Editing an antibody Fv against a glutaredoxin-like protein

The antibody covers a patch of this glutaredoxin-like protein where a tryptophan-bearing loop runs into a helix. Aromatic rings and a proline form the middle of the patch, with charged and polar side chains on the surrounding loops and helix. All structures and verdicts on binding here come from computation, and none has been measured.

Target: MSNHVTLYTTTWCPFCQRLTKALDRTNTPYTNIDVEQDLDAAAWVESVNDGNRVVPTVKYSDGTHATNPPASEVRRKLEELSS

Starting design: VH: QVQLQQSGAELVKPGASVKLSCKASGYTFTNFVMYWVKQRPGQGLEWIGEINSGSGETNFNEKFKSKATLTVDKSSSTAYMQLSSLTSEDSAVYYCTRFSYLWYWGQGTLVTVSA VL: DIQMTQSPASLSVSVGETVTITCRASENIGAFFAWYQQKQGKSPQLLVYAASRLADGVPSRFSGSGSGTQYSLKINSLQSEDFGSYYCQHHYGDYMTFGGGTKLEIK

Numbering runs sequentially along each chain and follows no antibody scheme. Binder residues carry the prefix VH or VL, and residues without a prefix belong to the target. The starting design is the first lead, and each trial edits the current lead and is compared with it.

1. What does VH Y101G, in CDR-H3, do to the design? Result: The modelled interaction gets weaker, and the edit is dropped. VH Tyr101 lies against Thr10, Trp12, Glu36 and Arg53 and hydrogen-bonds to Glu36. With glycine, the antibody cannot be placed reliably on the target. Losing the ring probably empties the space among these residues, and glycine may also loosen the loop.

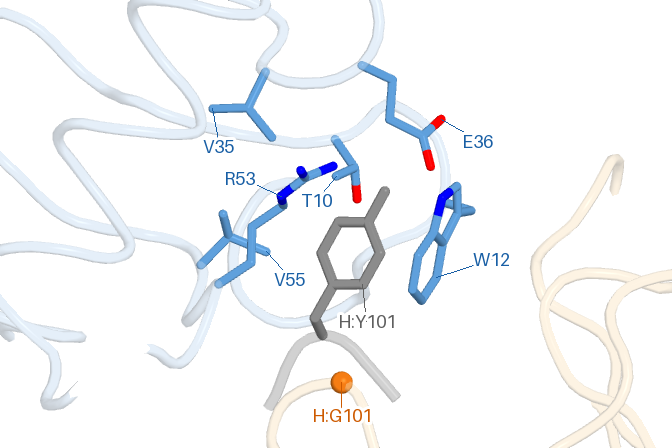
VH Y101G beside target Thr10, Trp12, Glu36 and Arg53, with the old side chain gray, the new one orange and target residues blue. Here and below, any dashes link polar atoms that lie close in one sampled model; the text follows the consensus of the predictions, so the two can differ.

2. How do VL A50P in CDR-L2 and VL Y92F in CDR-L3 fare together? Result: Predicted binding is essentially unchanged, and neither edit is kept. The proline meets Trp12 as the alanine did, and the phenylalanine preserves the tyrosine's contact with Gln17. VL Tyr49 gains a hydrogen bond to the Trp12 backbone. The hydroxyl of VL Tyr92 appears dispensable.

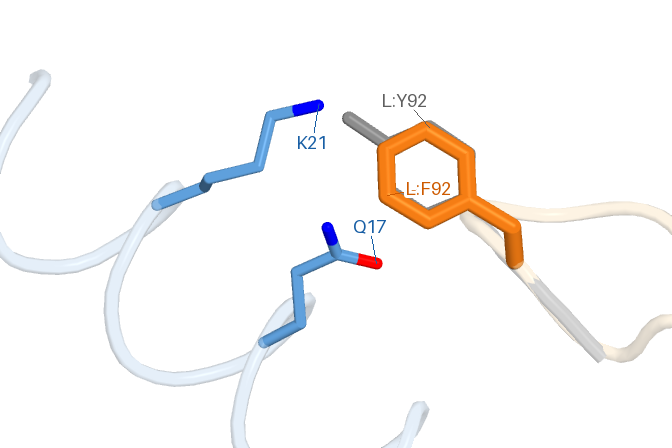
VL Y92F with target Gln17 and Lys21.

3. What follows from VH F99Y in CDR-H3 plus VL A50I? Result: The pair is predicted to weaken binding and is set aside. In the current lead, VH Phe99 rests against Trp12, Cys13, Pro14 and Phe15, while VL Ala50 touches Trp12. The variant yields no trustworthy model of the complex. A hydroxyl in that nonpolar patch could be costly, as could a branched side chain crowding Trp12.

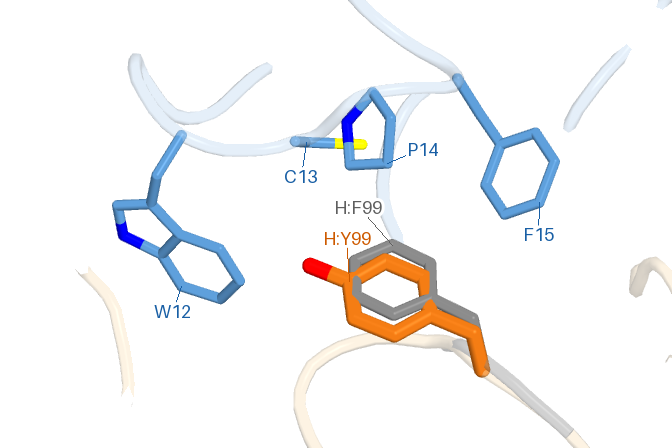
VH F99Y with target Trp12, Cys13, Pro14 and Phe15.

4. How does the design respond to VH Y101W with VL Y92L? Result: It scores below the current lead in the prediction, so the lead stands. The original tyrosines contact the Trp12 and Glu36 region and Gln17, respectively, but where their replacements sit is uncertain. Tryptophan is bulkier and lacks the hydroxyl suited to bonding with Glu36, though the leucine may share the blame.

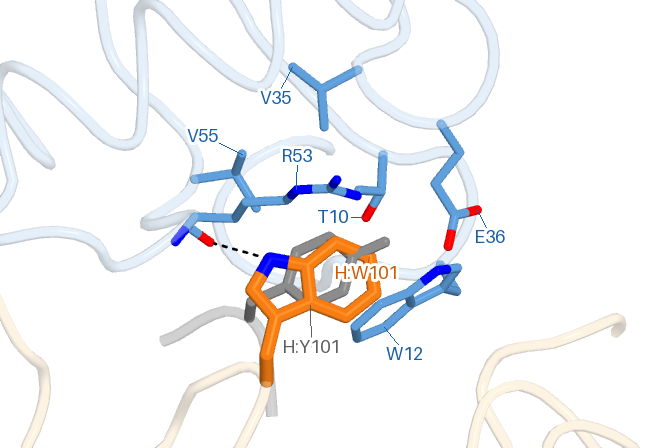
VH Y101W with target Thr10, Trp12, Glu36 and Arg53.

5. What happens with VH Y101R and, in CDR-L3, VL G93R? Result: This variant is predicted to bind worse and is discarded. It has no dependable binding geometry. An arginine replacing VH Tyr101 could pair with Glu36, but would also neighbor Arg53. VL Gly93 hydrogen-bonds through its backbone to Gln17 and Arg18, so the second arginine also lands near a positive charge. Repulsion is plausible at either site.

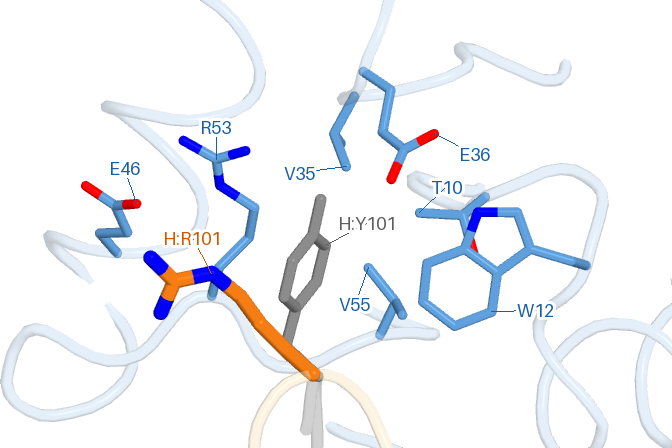
VH Y101R with target Trp12, Glu36, Glu46 and Arg53.

6. What comes of VH N31Y in CDR-H1 together with VL Y92G? Result: Predicted binding is stronger, and this design becomes the current lead. VH Tyr31 keeps the asparagine's contact with Thr67 and its backbone hydrogen bond to Asn68. VL Gly92 only grazes Gln17, where the tyrosine lay. VH Thr28 loses its hydrogen bond to Asp50, and VL His91 draws back from Pro14. These contacts do not explain the gain, and neither edit can be credited alone.

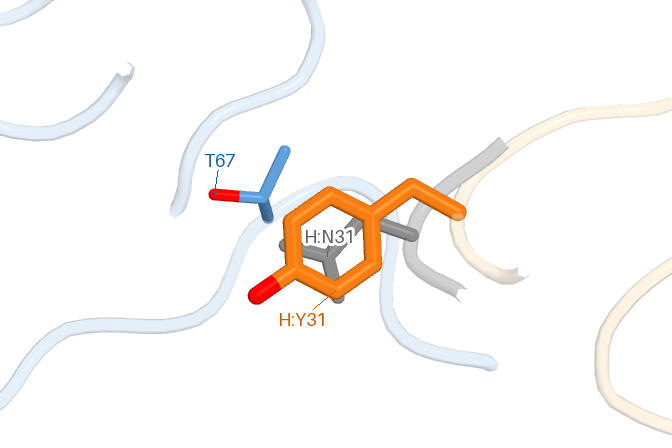
VH N31Y with target Thr67.

7. What is the effect of VH V33I, in CDR-H1? Result: The edit is predicted to weaken binding and is not kept. VH Val33 sits against Phe15, whereas the isoleucine variant cannot be positioned with confidence. Both side chains are nonpolar and branched, and they differ by a single carbon, which suggests little spare room beside Phe15.

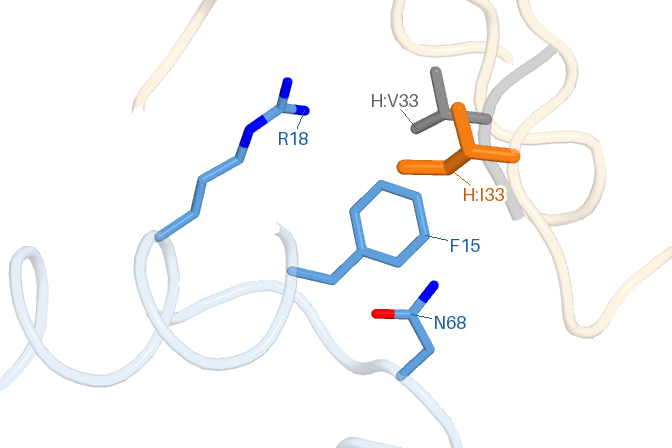
VH V33I with target Phe15, Arg18 and Asn68.

8. How does VL F32Q, in CDR-L1, compare with the current lead? Result: The modelled interaction gets much weaker, and the phenylalanine stays. Its ring spans Trp12, Cys13, Pro14 and Gln17, and with glutamine no reliable complex emerges. A flexible, polar side chain is probably a poor substitute for a broad, flat face over this largely nonpolar ridge.

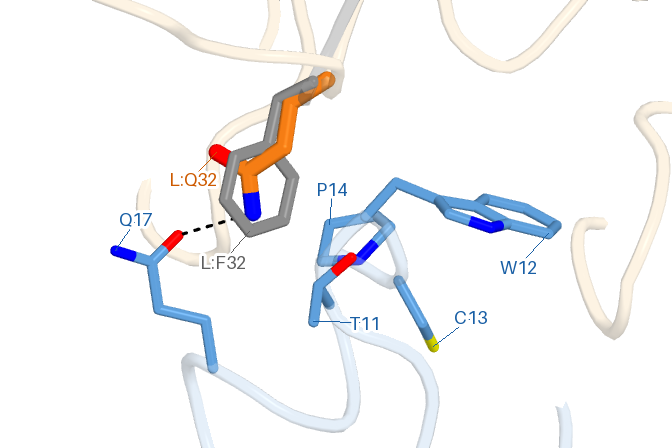
VL F32Q with target Trp12, Cys13, Pro14 and Gln17.

9. What do VH T28I in CDR-H1 and VL G93A do as a pair? Result: The design is predicted to bind worse, and both edits are dropped. VH Thr28 just brushes Asp50, while the isoleucine makes no lasting contact. VL Ala93 keeps the backbone hydrogen bond to Arg18 but loses the one to Gln17. Even a methyl group may disturb this stretch of backbone, although the two edits cannot be separated.

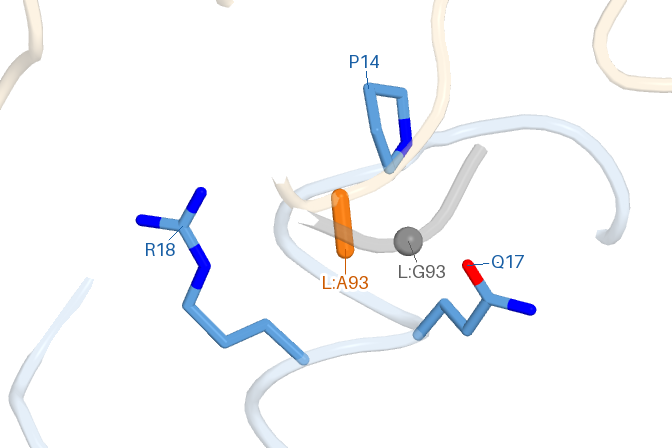
VL G93A with target Pro14, Gln17 and Arg18.

10. What if VH T28I comes with VL H91F, in CDR-L3? Result: Predicted binding is weaker, so the current lead remains. VH Ile28 now lies against Asp50, and VL Phe91 presses on Pro14, which the histidine only skimmed. The backbone hydrogen bond to Gln17 passes from VL Gly93 to VL Gly92, and VH Tyr101 loses touch with Thr10. The new packing may come at its neighbors' expense. Alternatively, the isoleucine shared with trial 9 may be the liability.

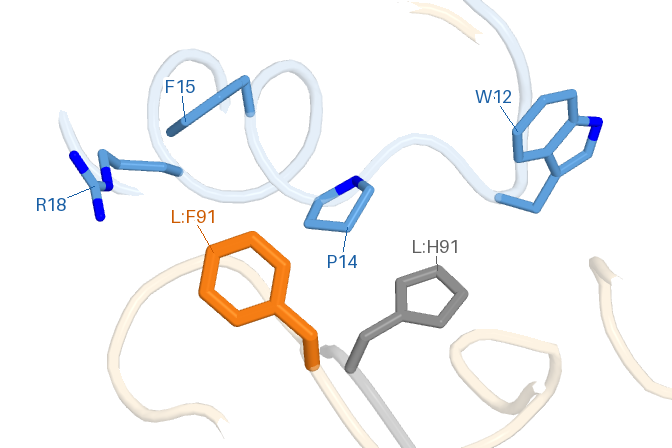
VL H91F with target Trp12, Pro14, Phe15 and Arg18.

11. What is the outcome of VL F32L with VL G92Y? Result: The variant scores far below the current lead in predicted binding and is discarded. Its placement on the target is unresolved. Leucine is nonpolar but lacks the flat ring that covers Trp12 and Pro14. The other edit restores the starting tyrosine beside Gln17, undoing part of trial 6, so both may contribute.

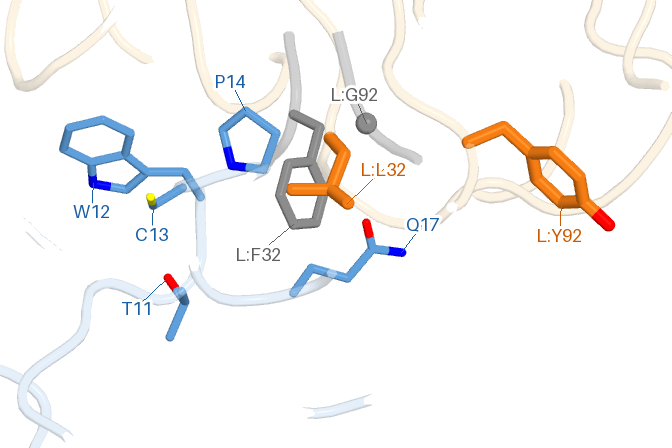
VL F32L and VL G92Y with target Trp12, Cys13, Pro14 and Gln17.

12. What does VH F29S, in CDR-H1, change? Result: The modelled interaction gets much stronger, and the edit joins the current lead. VH Phe29 has no consistent target contact, and the serine merely grazes Thr67, but the surroundings rearrange. VH Tyr27 takes up contact with Val54 as VH Phe32 lets go, and the VH Gln1 backbone hydrogen-bonds to Asn52. VH Tyr31 gives up Thr67 and its backbone bond to Asn68, now lying along Asn68, Pro69, Pro70 and Glu73. A phenylalanine here usually anchors CDR-H1 within its own domain, so removing it may free the loop to fit the target differently.

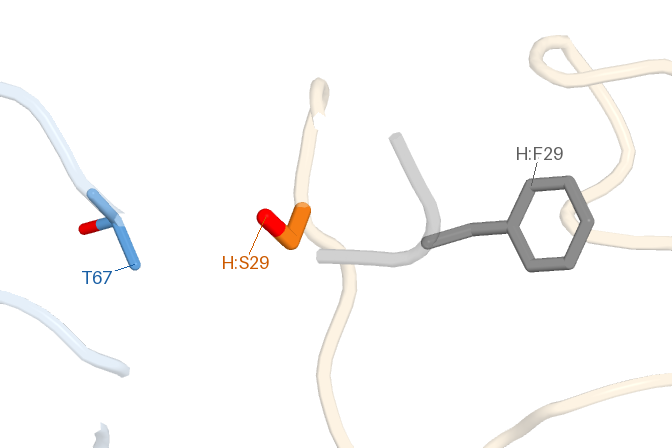
VH F29S with target Thr67, the old binder laid onto the new pose.

13. How do VH Y27D in CDR-H1 and VH Y101W fare together? Result: They are predicted to weaken binding sharply, and neither is kept. VH Tyr27 rests against Asn52 and Val54, which the aspartate scarcely reaches. VH Trp101 retains the tyrosine's contacts with Thr10, Trp12 and Arg53, including a backbone hydrogen bond to Trp12, and adds Val35 and Val55. Putting a short, charged group beside Val54 could explain the loss, but the tryptophan, also present in trial 4, remains a suspect despite its wider reach.

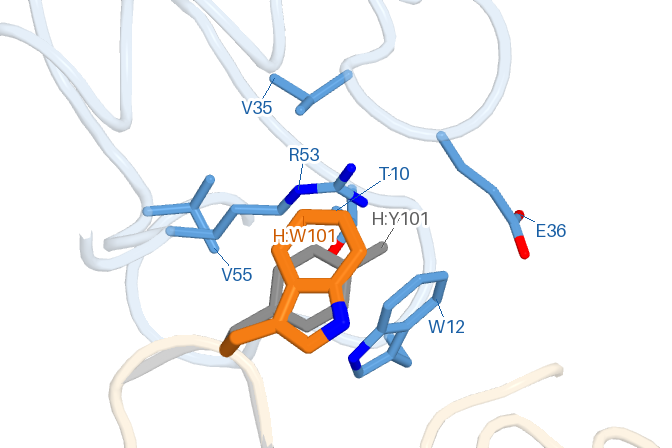
VH Y101W with target Thr10, Trp12, Val35, Arg53 and Val55.

14. What happens when VH S29Q accompanies VL F32L? Result: Predicted binding is far weaker, and the current lead stands. The glutamine makes fuller contact with Thr67 than the serine, and VH Tyr27 reaches Asp50. The leucine keeps Trp12, Pro14 and Gln17 but misses Cys13. Hydrogen bonds from VH Tyr35 to Arg18 and VL Gly93 to Gln17 disappear, as does the contact of VH Trp103 with Pro14. Trials 8 and 11 point toward the missing ring, though the glutamine may also matter.

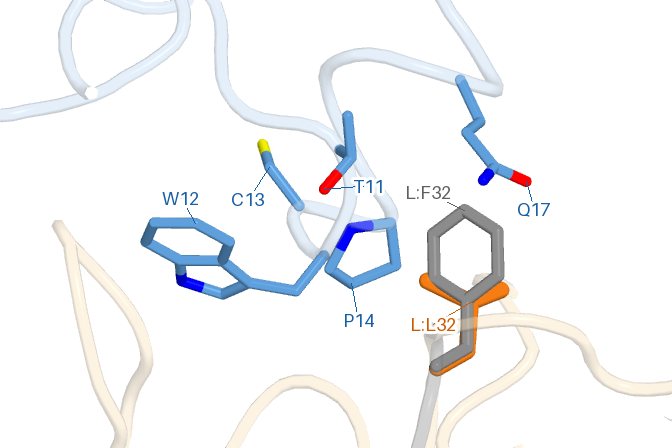
VL F32L with target Trp12, Cys13, Pro14 and Gln17.

15. What results from VH V33Y combined with VH F99N? Result: This design is predicted to bind much worse and is set aside. VH Tyr33 extends beyond the valine's partner, Phe15, to Arg18 and Asn68. VH Asn99 only brushes Phe15, abandoning the phenylalanine's contacts with Trp12, Cys13, Pro14 and Val55. The antibody moves on the target, losing the links of VH Gln1 to Asn52, VH Tyr35 to Arg18 and VH Ser100 to Val54. Crowding at one position and lost nonpolar surface at the other may both contribute.

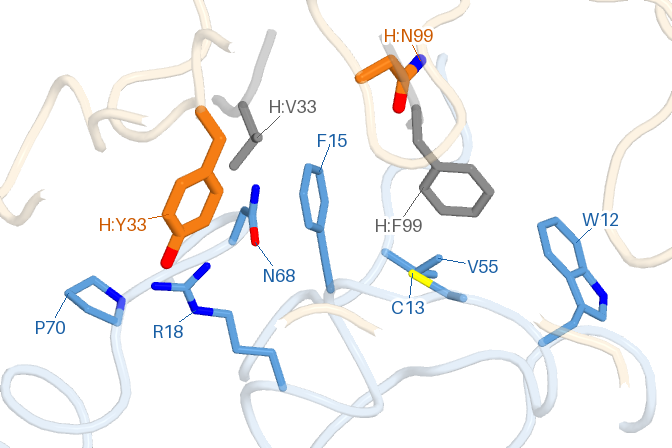
VH F99N and VH V33Y with target Trp12, Phe15, Arg18, Val55 and Asn68.

16. What do VH E50N in CDR-H2 and VH F99L do? Result: The modelled interaction gets far weaker, and both edits are dropped. The neutral asparagine forfeits the glutamate's salt bridge with Arg18. The leucine keeps Pro14 and Phe15 but falls short of Trp12, Cys13 and Val55. VL His91 gains contact with Pro14 while VH Trp103 loses it, and hydrogen bonds from VH Tyr35 to Arg18 and VH Tyr101 to Trp12 go too. Either the lost charge or the smaller side chain could be responsible.

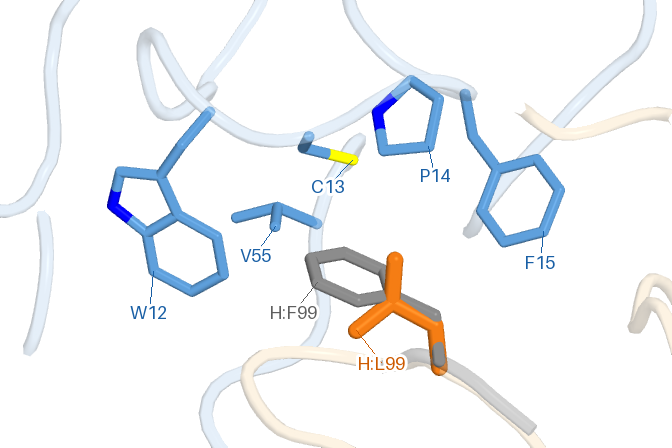
VH F99L with target Trp12, Cys13, Pro14, Phe15 and Val55.

17. What difference does VH Y31L make? Result: Predicted binding stays about level, and the tyrosine is retained. It lies along Asn68, Pro69, Pro70 and Glu73 and hydrogen-bonds to Glu73, whereas leucine only skims Thr67 and Asn68. VL Ala31 gains contact with Thr11, and VH Gln1 loses its bond to Asn52. Extensive as they look, the tyrosine's contacts appear to add little.

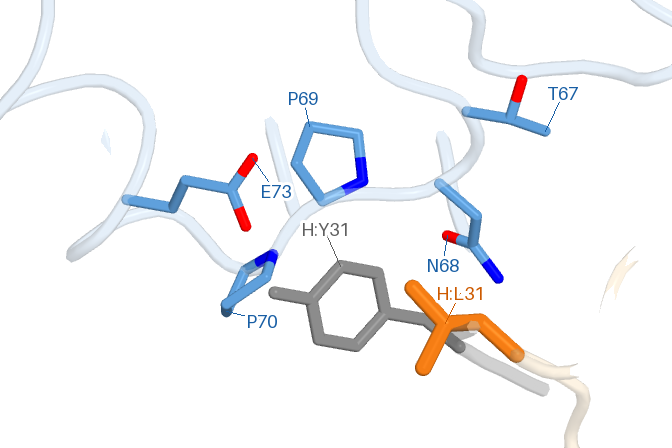
VH Y31L with target Thr67, Asn68, Pro69, Pro70 and Glu73.

The best design overall is the one from trial 12, carrying VH F29S, VH N31Y and VL Y92G. Its interface is modelled with confidence, and it is predicted to bind far better than the start.

Final design: VH: QVQLQQSGAELVKPGASVKLSCKASGYTSTYFVMYWVKQRPGQGLEWIGEINSGSGETNFNEKFKSKATLTVDKSSSTAYMQLSSLTSEDSAVYYCTRFSYLWYWGQGTLVTVSA VL: DIQMTQSPASLSVSVGETVTITCRASENIGAFFAWYQQKQGKSPQLLVYAASRLADGVPSRFSGSGSGTQYSLKINSLQSEDFGSYYCQHHGGDYMTFGGGTKLEIK

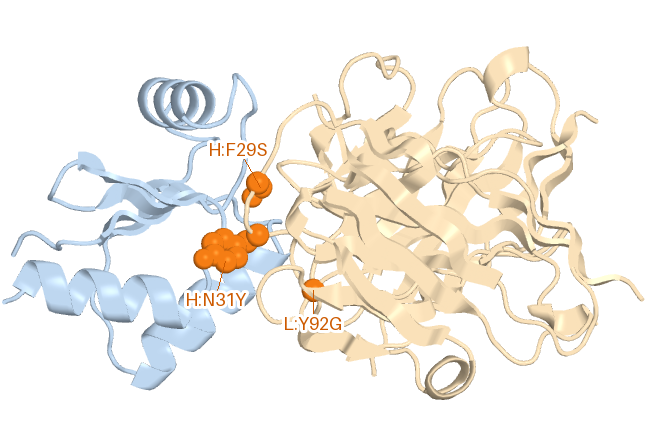
The whole final complex, with the target pale blue, the binder pale orange and side chains that differ from the start as orange spheres.

The predictions favor aromatic side chains around the target's Trp12 to Phe15 stretch. Single edits support phenylalanine at VL 32 and tyrosine at VH 101, along with a compact valine at VH 33 beside Phe15. Phenylalanine at VH 99 also looks central, although it is only ever replaced alongside another edit. Around this core, the favored design meets Arg18 with the acidic VH Glu50 and VL Asp94, meets Glu36 with VL Arg53, and offers the VL Gly93 backbone to Gln17 and Arg18.

In CDR-H1, the models prefer serine to phenylalanine at VH 29, apparently because VH Tyr27 can then settle against Asn52 and Val54. VH 31 accepts either tyrosine or leucine, and VL 92 needs no ring. The predictions argue against shrinking the central aromatics or making them more polar, enlarging VH 33, and, less certainly, removing the charge facing Arg18 or adding a side chain at VL 93.